The target is a tetratricopeptide repeat protein from Hallella, possibly a single domain of it.

Target sequence: MTTSTNHGASASNAAHAYEPDLARSYNNLANLYRDTQRFTESEKMYKAALEIRKRLAEANPQAYEPVLADSYCNLAILYYDTQRFNESEDMYNAALAIRERLGIEQPR

Starting antibody Fv, with heavy (H:) and light (L:) chains each numbered sequentially: VH: QVQLVQSGAEVKKPGASVKVSCKASGYDFFRNPVHWVRQAPGQGLEWIGEFLPAFGYRNYNEKFKSKATMTVDTSTNTAYMELSSLRSEDTAVYYCASQFFTKKDELHYYWGQGTLVTVSS VL: DIQMTQSPSSLSASVGDRVTITCSASSSSNYFYWYQQKPGKAPKLLIYDASKLASGVPSRFSGSGSGTDYTFTISSLQPEDIATYYCQQYYNKLYTFGQGTKVEIK

Co-folded model of the target and the binder:
């Protein structure tokens, strides 16, 4: 699952081609860890997904800011479930800022 | 002034359903959790679940997962809990509550006045 | 399954006495809360995170402990402290209350 291909100094077009799937895999693994109360492992995987999605969103905001917001929401929930309320609020505010720019309505 | 105002007492027959409301004012309802807690007459407190409106996140005590359904209406700052297939042992006062931290990092925890649900033949 | 043992179930003490209530949990978690409930009223949070006072709570109330064993203390019992007190632990997405301790004045 973890790629061993590191990018050179260039934009790394080949690396970017697989990174959306890698971020999704990290997010799915993080969900499994959270659902099984392995919160430290869950946080590591959510953060890995978040970092990939930050880079993708910098390069192509229209394509990747929605999943970046999802990554912030997932961390917000994890921090909430572990009583880290200030960190949870920070992650939620980051997700909200993206959603407001994109015009995405909140669920409900 | 922070308030959580709950709907009035209900009397129901076994097998019926009831929906309890909890209207919030004076704080950011959307960004803070709503908890539901029950207390049977003369008994202790029992946590039912929590709802975090901003995330659409519901976390139920497994004991109540088939009994209770939590929803919110963010346009009216109102939380709801529906109890299905009522039985006499569901007779209790049902509370909503919400917690949040201030800028001074002080925890505030506000409770509704409670809603008595009585289930009897 | 989390088991929560609160002791004693009731006690009677004089104004000015030191009152101590304990809770033991089967699971280790420092997310521990203490509540006061007067008859006919909703509960009121007194202590969170085992030892932190909630807003507006008098300093005669205190909490201590870690892991599985927690203690709640009223340093000098006042008449208005007549109530039932509950501990609560948060562990693995579940909030669990103790069975309560009824405190009365002699």
């Amino acid at each position: 699952m973890t790629t061993s291909t590191n990018h050179g100094a260039s934009a790394s077009n080949a690396a970017h081609a697989y990174e959306p799937d890698l971020a999704r895999s990290y997010n799915n693994l993080a969900n499994l860890y959270r659902d099984t109360q392995r919160f430290t492992e869950s946080e590591k995987m959510y953060k890995a997904a978040l970092e990939i999605r930050k880079r993708l969103a910098e390069a192509n905001p229209q394509a990747y800011e929605p999943v970046l917001a999802d990554s912030y929401c997932n961390l917000a929930i994890l921090y909430y479930d572990t009583q880290r309320f200030n960190e949870s609020e920070d992650m939620y505010n980051a997700a909200l800022a993206i959603r407001e720019r994109l015009g995405i309505e909140q669920p409900r | 002034q922070v308030q959580l105002v709950q709907s009035g007492a209900e009397v129901k027959k076994p097998g019926a359903s009831v929906k309890v409301s909890c209207k919030a004012s004076g704080y950011d309802f959307f960004r803070n959790p709503v908890h539901w807690v029950r207390q049977a007459p003369g008994q202790g407190l029992e946590w039912i679940g929590e709802f975090l409106p901003a995330f659409g996140y519901r976390n139920y005590n497994e004991k109540f997962k088939s009994k209770a359904t939590m929803t919110v209406d963010t346009s009216t700052n109102t939380a709801y809990m529906e109890l299905s297939s009522l039985r006499s042992e569901d007779t209790a006062v049902y509370y909503c509550a919400s917690q949040f931290f201030t800028k001074k990092d002080e925890l505030h925890y506000y409770w509704g006045q409670g809603t008595l649900v009585t289930v009897s033949s | 399954d989390i088991q929560m043992t609160q002791s004693p179930s009731s006690l009677s003490a004089s104004v000015g006495d030191r009152v101590t209530i304990t809770c033991s949990a089967s699971s280790s978690s420092n997310y521990f809360y203490w509540y006061q409930q007067k008859p006919g009223k909703a509960p009121k949070l007194l202590i969170y995170d085992a030892s932190k006072l909630a807003s507006g709570v008098p300093s005669r109330f205190s909490g201590s402990g870690s892991g599985t064993d927690y203690t709640f203390t009223i340093s000098s019992l006042q008449p208005e402290d007549i109530a039932t007190y509950y501990c609560q632990q948060y562990y693995n997405k579940l909030y669990t209350f103790g069975q309560g301790t009824k405190v009365e004045i002699k």

All structures and binding changes here are computed predictions, not measurements.

With L:N92T in place, predicted binding stays about level with the starting design, which remains the baseline. L:Asn92 rests against the target's Gln37 (target residues carry no prefix). Threonine keeps that contact and also reaches Phe39, to no evident benefit.

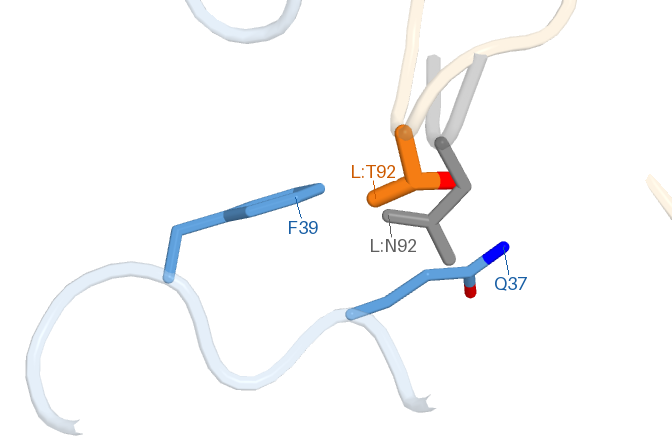
L:N92T beside Gln37 and Phe39, with the old side chain gray, the new one orange and target residues blue. In every panel, a dashed line is a polar contact in that particular model; some don't hold up in repeat predictions, and the text doesn't count them.

For the H:F55H variant, modelled affinity declines sharply. H:Phe55 lies against Ala76, Ile77 and Tyr92, a largely nonpolar helical patch. The variant cannot be placed reliably, so its contacts are unknown, but histidine is probably too polar for this surface.

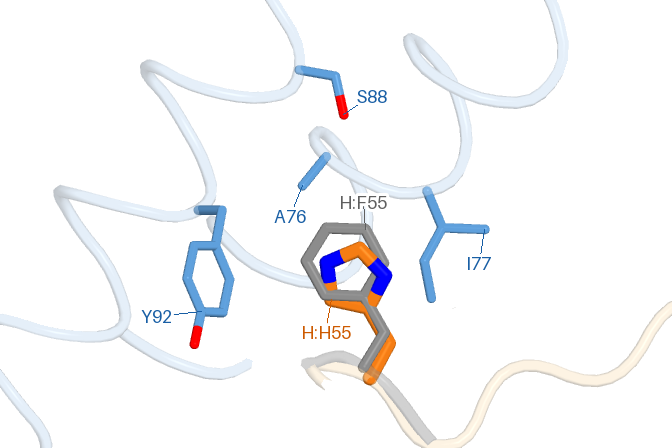
H:F55H laid onto the baseline pose, near Ala76, Ile77, Ser88 and Tyr92.

If H:K103R, L:Y31H and L:Y91L are made together, the binder is expected to bind better, and this design becomes the baseline. H:Arg103 meets Asn86, where lysine had no steady contact. L:His31 lies against Gln83 as tyrosine did, but hydrogen-bonds to that residue instead of the Thr82 backbone. Neither L:Tyr91 nor L:Leu91 touches the target consistently. Either new contact could help, but the three replacements share the credit.

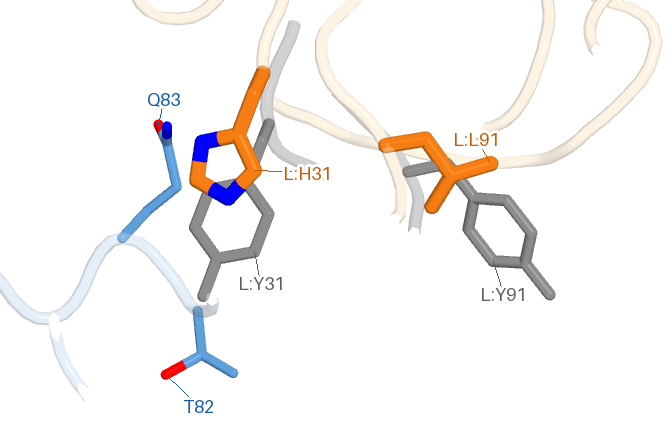
L:Y31H and L:Y91L, shown with Thr82 and Gln83.

The predicted interface with H:H35V, H:Y57K and L:Y95H is likely worse than the baseline's. H:His35 only grazes Tyr80, whereas H:Tyr57 covers Ile77, Tyr80 and Asp81, hydrogen-bonding to the aspartate, and L:Tyr95 hydrogen-bonds to Gln83. No dependable pose emerges. Losing the tyrosines is a plausible cause, though the replacements cannot be separated.

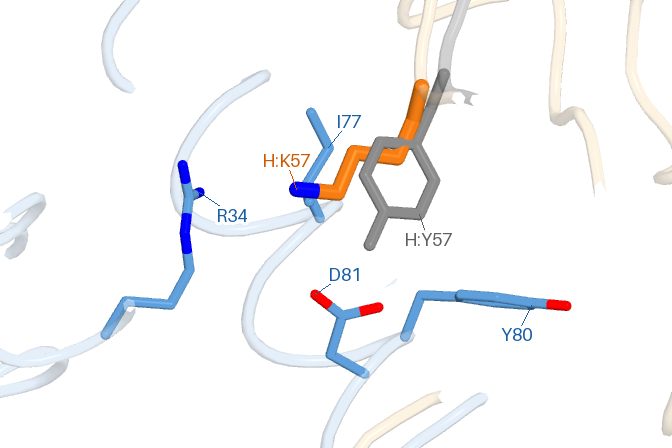
H:Y57K laid onto the baseline pose, near Arg34, Ile77, Tyr80 and Asp81.

Computed binding by the L:Y95L variant trails the baseline's by a wide margin. Leucine has no hydroxyl to continue the hydrogen bond from L:Tyr95 to Gln83, and the binder's placement becomes uncertain. This suggests that the bond, the ring that positions it, or both are important.

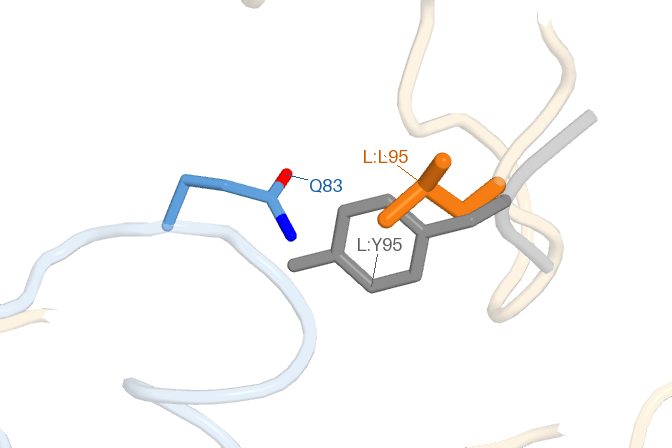
L:Y95L next to Gln83.

L:H31F leaves the binder's predicted hold much looser. L:His31 both touches and hydrogen-bonds to Gln83, while the new contacts are unresolved. Tyrosine and histidine are both accommodated here, so ring size is an unlikely explanation. More probably, phenylalanine lacks a polar group for this polar stretch of the target.

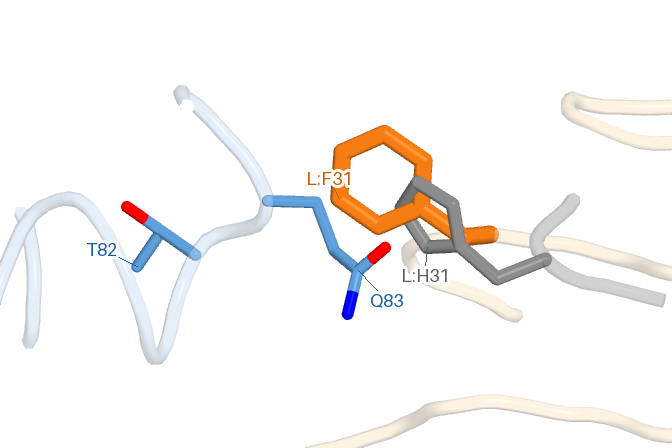
L:H31F beside Thr82 and Gln83.

With H:H35W, H:Y57N and L:Y33T in place, modelled binding falls steeply, and the complex has no trustworthy arrangement. Tryptophan adds bulk where H:His35 just brushes Tyr80. Asparagine offers less surface than H:Tyr57 to Ile77, Tyr80 and Asp81, and threonine is probably too short to inherit the hydrogen bond from L:Tyr33 to Gln83. Any of these could contribute.

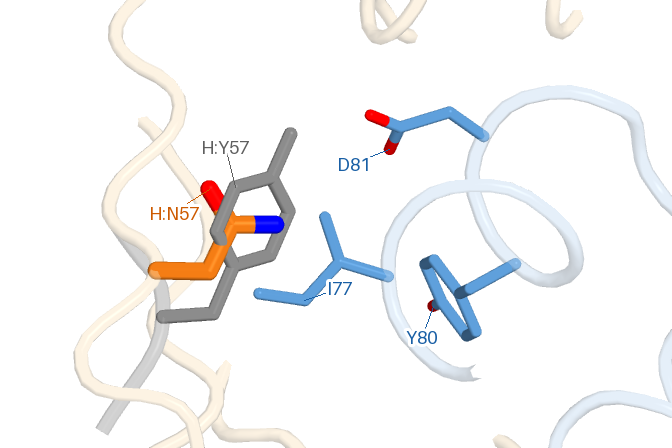
H:Y57N with Ile77, Tyr80 and Asp81.

For the L:Y95V variant, predicted affinity declines. Valine gives up tyrosine's bond to Gln83 and finds no lasting contact. The effects spread: L:Tyr33 loses its hydrogen bond to Gln83, L:Tyr90 loses its bond to the Asp81 backbone, and L:Lys93 comes near the like-charged Arg34. L:Tyr95 thus seems to steady a whole polar network, although the contacts do not explain why valine costs less than leucine.

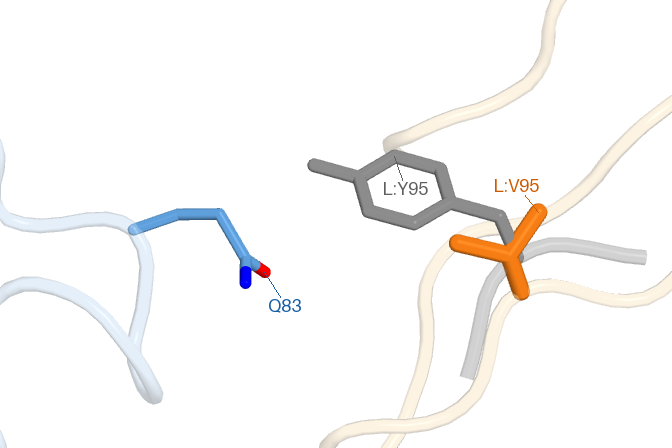
L:Y95V next to Gln83.

If H:R58M is made, the binder is expected to bind about equally well, and the baseline stands. H:Arg58 hydrogen-bonds to the backbone of Arg108, whereas methionine makes no regular contact. That bond appears dispensable, perhaps because Arg108 ends the target sequence in a loop that may be mobile.

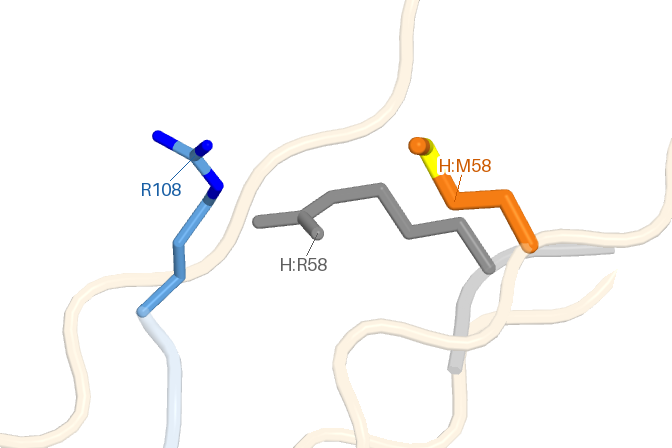
H:R58M beside Arg108.

With H:Y57D, the computed interface is likely far worse than the baseline's. The replacement removes the ring lying across Ile77, Tyr80 and Asp81, along with its hydrogen bond to Asp81. The new geometry is uncertain, but aspartate would plausibly sacrifice that packing while bringing a negative charge toward another.

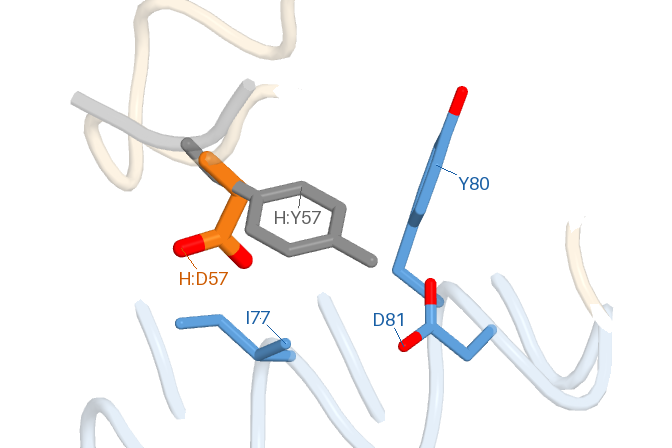
H:Y57D laid onto the baseline pose, near Ile77, Tyr80 and Asp81.

Predicted binding by the design carrying H:R31F, H:F101E and L:Y33N falls short of the baseline's. Beforehand, H:Arg31 hydrogen-bonds to Asn93, H:Phe101 leans on Phe85, and L:Tyr33 bonds to Gln83. Afterward, no contacts can be assigned with confidence. A phenylalanine side chain cannot make arginine's bond, glutamate is a poor partner for a nonpolar ring, and asparagine has less reach than tyrosine, so all three are suspects.

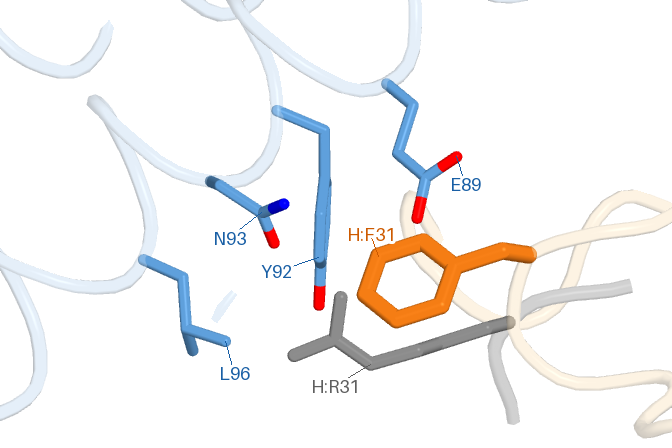
H:R31F among Glu89, Tyr92, Asn93 and Leu96.

H:E50I leaves the modelled grip on the target far weaker. H:Glu50 presses against Tyr80 and hydrogen-bonds to it, and the isoleucine variant has no well-defined pose. A nonpolar residue can suit a tyrosine's ring, but this position probably needs an acceptor for its hydroxyl.

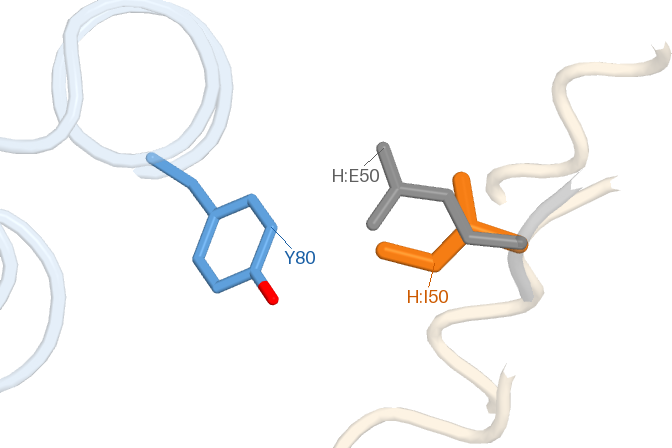
H:E50I beside Tyr80.

With H:E50M, H:F55D and L:H31N in place, predicted binding drops heavily. Methionine is a poor substitute for glutamate's bond to Tyr80, aspartate brings charge to the patch of Ala76, Ile77 and Tyr92, and asparagine, though polar, lacks the ring that histidine sets against Gln83. With simultaneous replacements and no reliable structure, these remain possible causes only.

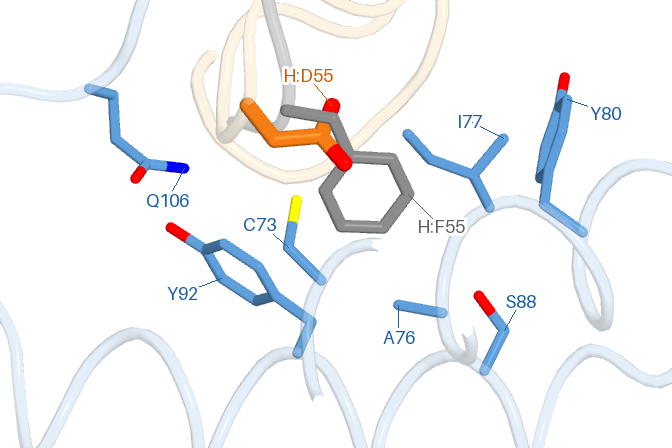
H:F55D laid onto the baseline pose, with target residues including Cys73, Ala76, Ile77 and Tyr92.

For the design combining H:R31P, H:L52Y and H:A54G, computed affinity declines greatly. In the baseline, H:Arg31 bonds to Asn93, H:Leu52 contacts Tyr80 and H:Ala54 contacts Tyr92. Where their successors sit is unclear. Proline restricts a backbone and glycine loosens it, so either might reshape a binding loop, while tyrosine might crowd Tyr80.

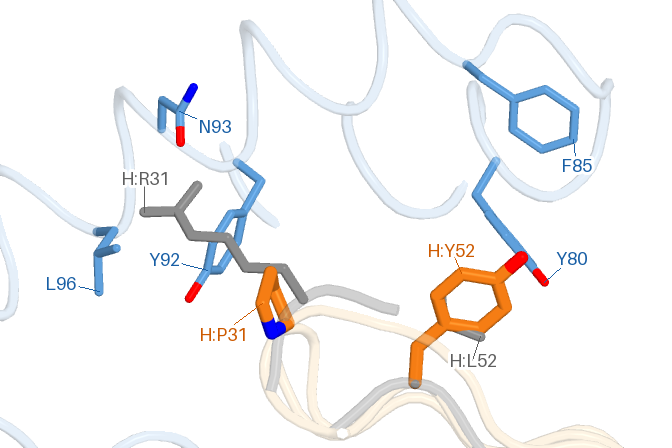
H:R31P and H:L52Y laid onto the baseline pose, near Tyr80, Phe85, Tyr92, Asn93 and Leu96.

If H:L52S is made, the binder is predicted to bind much worse. H:Leu52 supplies a nonpolar surface for Tyr80 that small, polar serine is unlikely to match. The variant's placement is unsettled, but this lone replacement points to the leucine's packing as an important support.

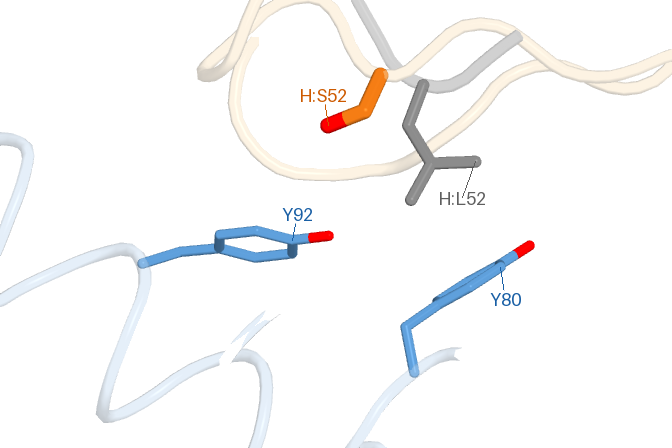
H:L52S with Tyr80 and Tyr92.

The modelled interface for L:Y33M is likely poorer than the baseline's. L:Tyr33 hydrogen-bonds to Gln83, while methionine keeps no stable contact, and the bond from L:Tyr95 to Gln83 disappears too. This mirrors L:Y95V, suggesting that each tyrosine helps keep the other engaged with the glutamine.

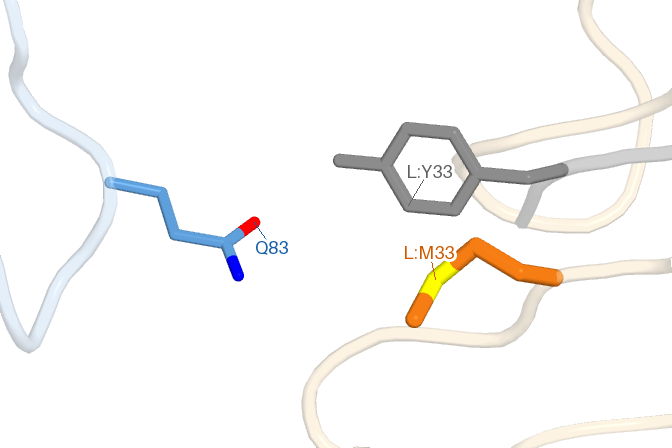
L:Y33M next to Gln83.

Predicted binding by the H:F55L variant far surpasses the baseline's, and the replacement is kept. Leucine retains phenylalanine's contacts with Ala76, Ile77 and Tyr92 and adds Cys73. Elsewhere, the H:Arg31 backbone gains a hydrogen bond to Tyr92 and H:Gln99 meets Phe85, while L:His31 loses its bond to Gln83, so that particular bond seems inessential. Read alongside histidine and the design containing aspartate, this suggests that the patch prefers a nonpolar partner, and that a branched side chain lets the binder seat better than a flat ring does.

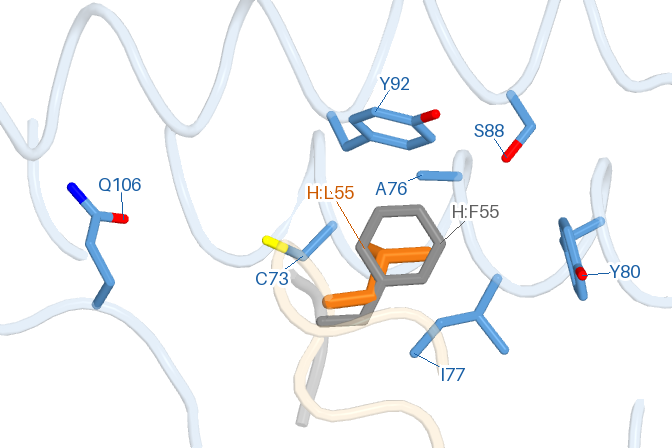
H:F55L with target residues including Cys73, Ala76, Ile77 and Tyr92.

That design is the best overall, carrying H:F55L, H:K103R, L:Y31H and L:Y91L. Its predicted binding is far better than the starting design's, and its interface is modelled with moderate confidence.

Final sequence: VH: QVQLVQSGAEVKKPGASVKVSCKASGYDFFRNPVHWVRQAPGQGLEWIGEFLPALGYRNYNEKFKSKATMTVDTSTNTAYMELSSLRSEDTAVYYCASQFFTRKDELHYYWGQGTLVTVSS VL: DIQMTQSPSSLSASVGDRVTITCSASSSSNHFYWYQQKPGKAPKLLIYDASKLASGVPSRFSGSGSGTDYTFTISSLQPEDIATYYCQQYLNKLYTFGQGTKVEIK

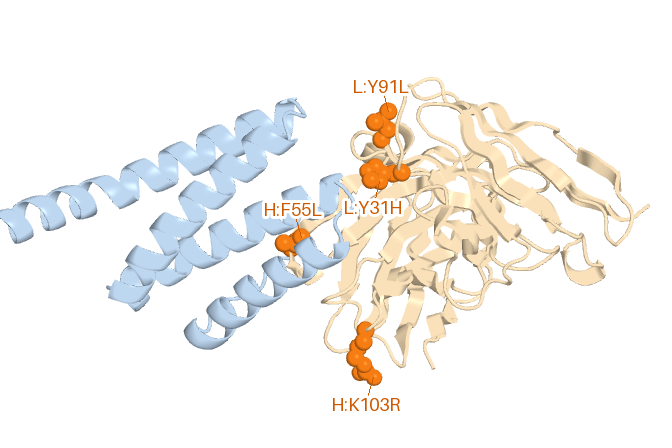
The whole final complex, with the target pale blue, the binder pale orange and side chains that differ from the start as orange spheres.

The predictions favor a binder whose second heavy-chain binding loop, CDR-H2, covers the helical surface around Tyr80 and Tyr92. They prefer nonpolar leucine at H:55, against Cys73, Ala76, Ile77 and Tyr92, and at H:52, against both tyrosines. Alongside these, they favor a hydrogen-bond acceptor for Tyr80, supplied by H:Glu50, and a ring that both packs and bonds to Asp81, supplied by H:Tyr57.

On the light chain, they favor polar aromatic side chains around Gln83: L:Tyr33 and L:Tyr95 as hydrogen-bond partners, with histidine or tyrosine at L:31. L:92 and H:58 each tolerate the one replacement tried. The individual worth of H:Arg103 and L:Leu91 is unknown, and neither makes a steady contact in the final model.

The predictions argue against polar or charged side chains at H:52 and H:55, an acid at H:57 near Asp81, and nonpolar substitutes for H:Glu50 or for the residues surrounding Gln83.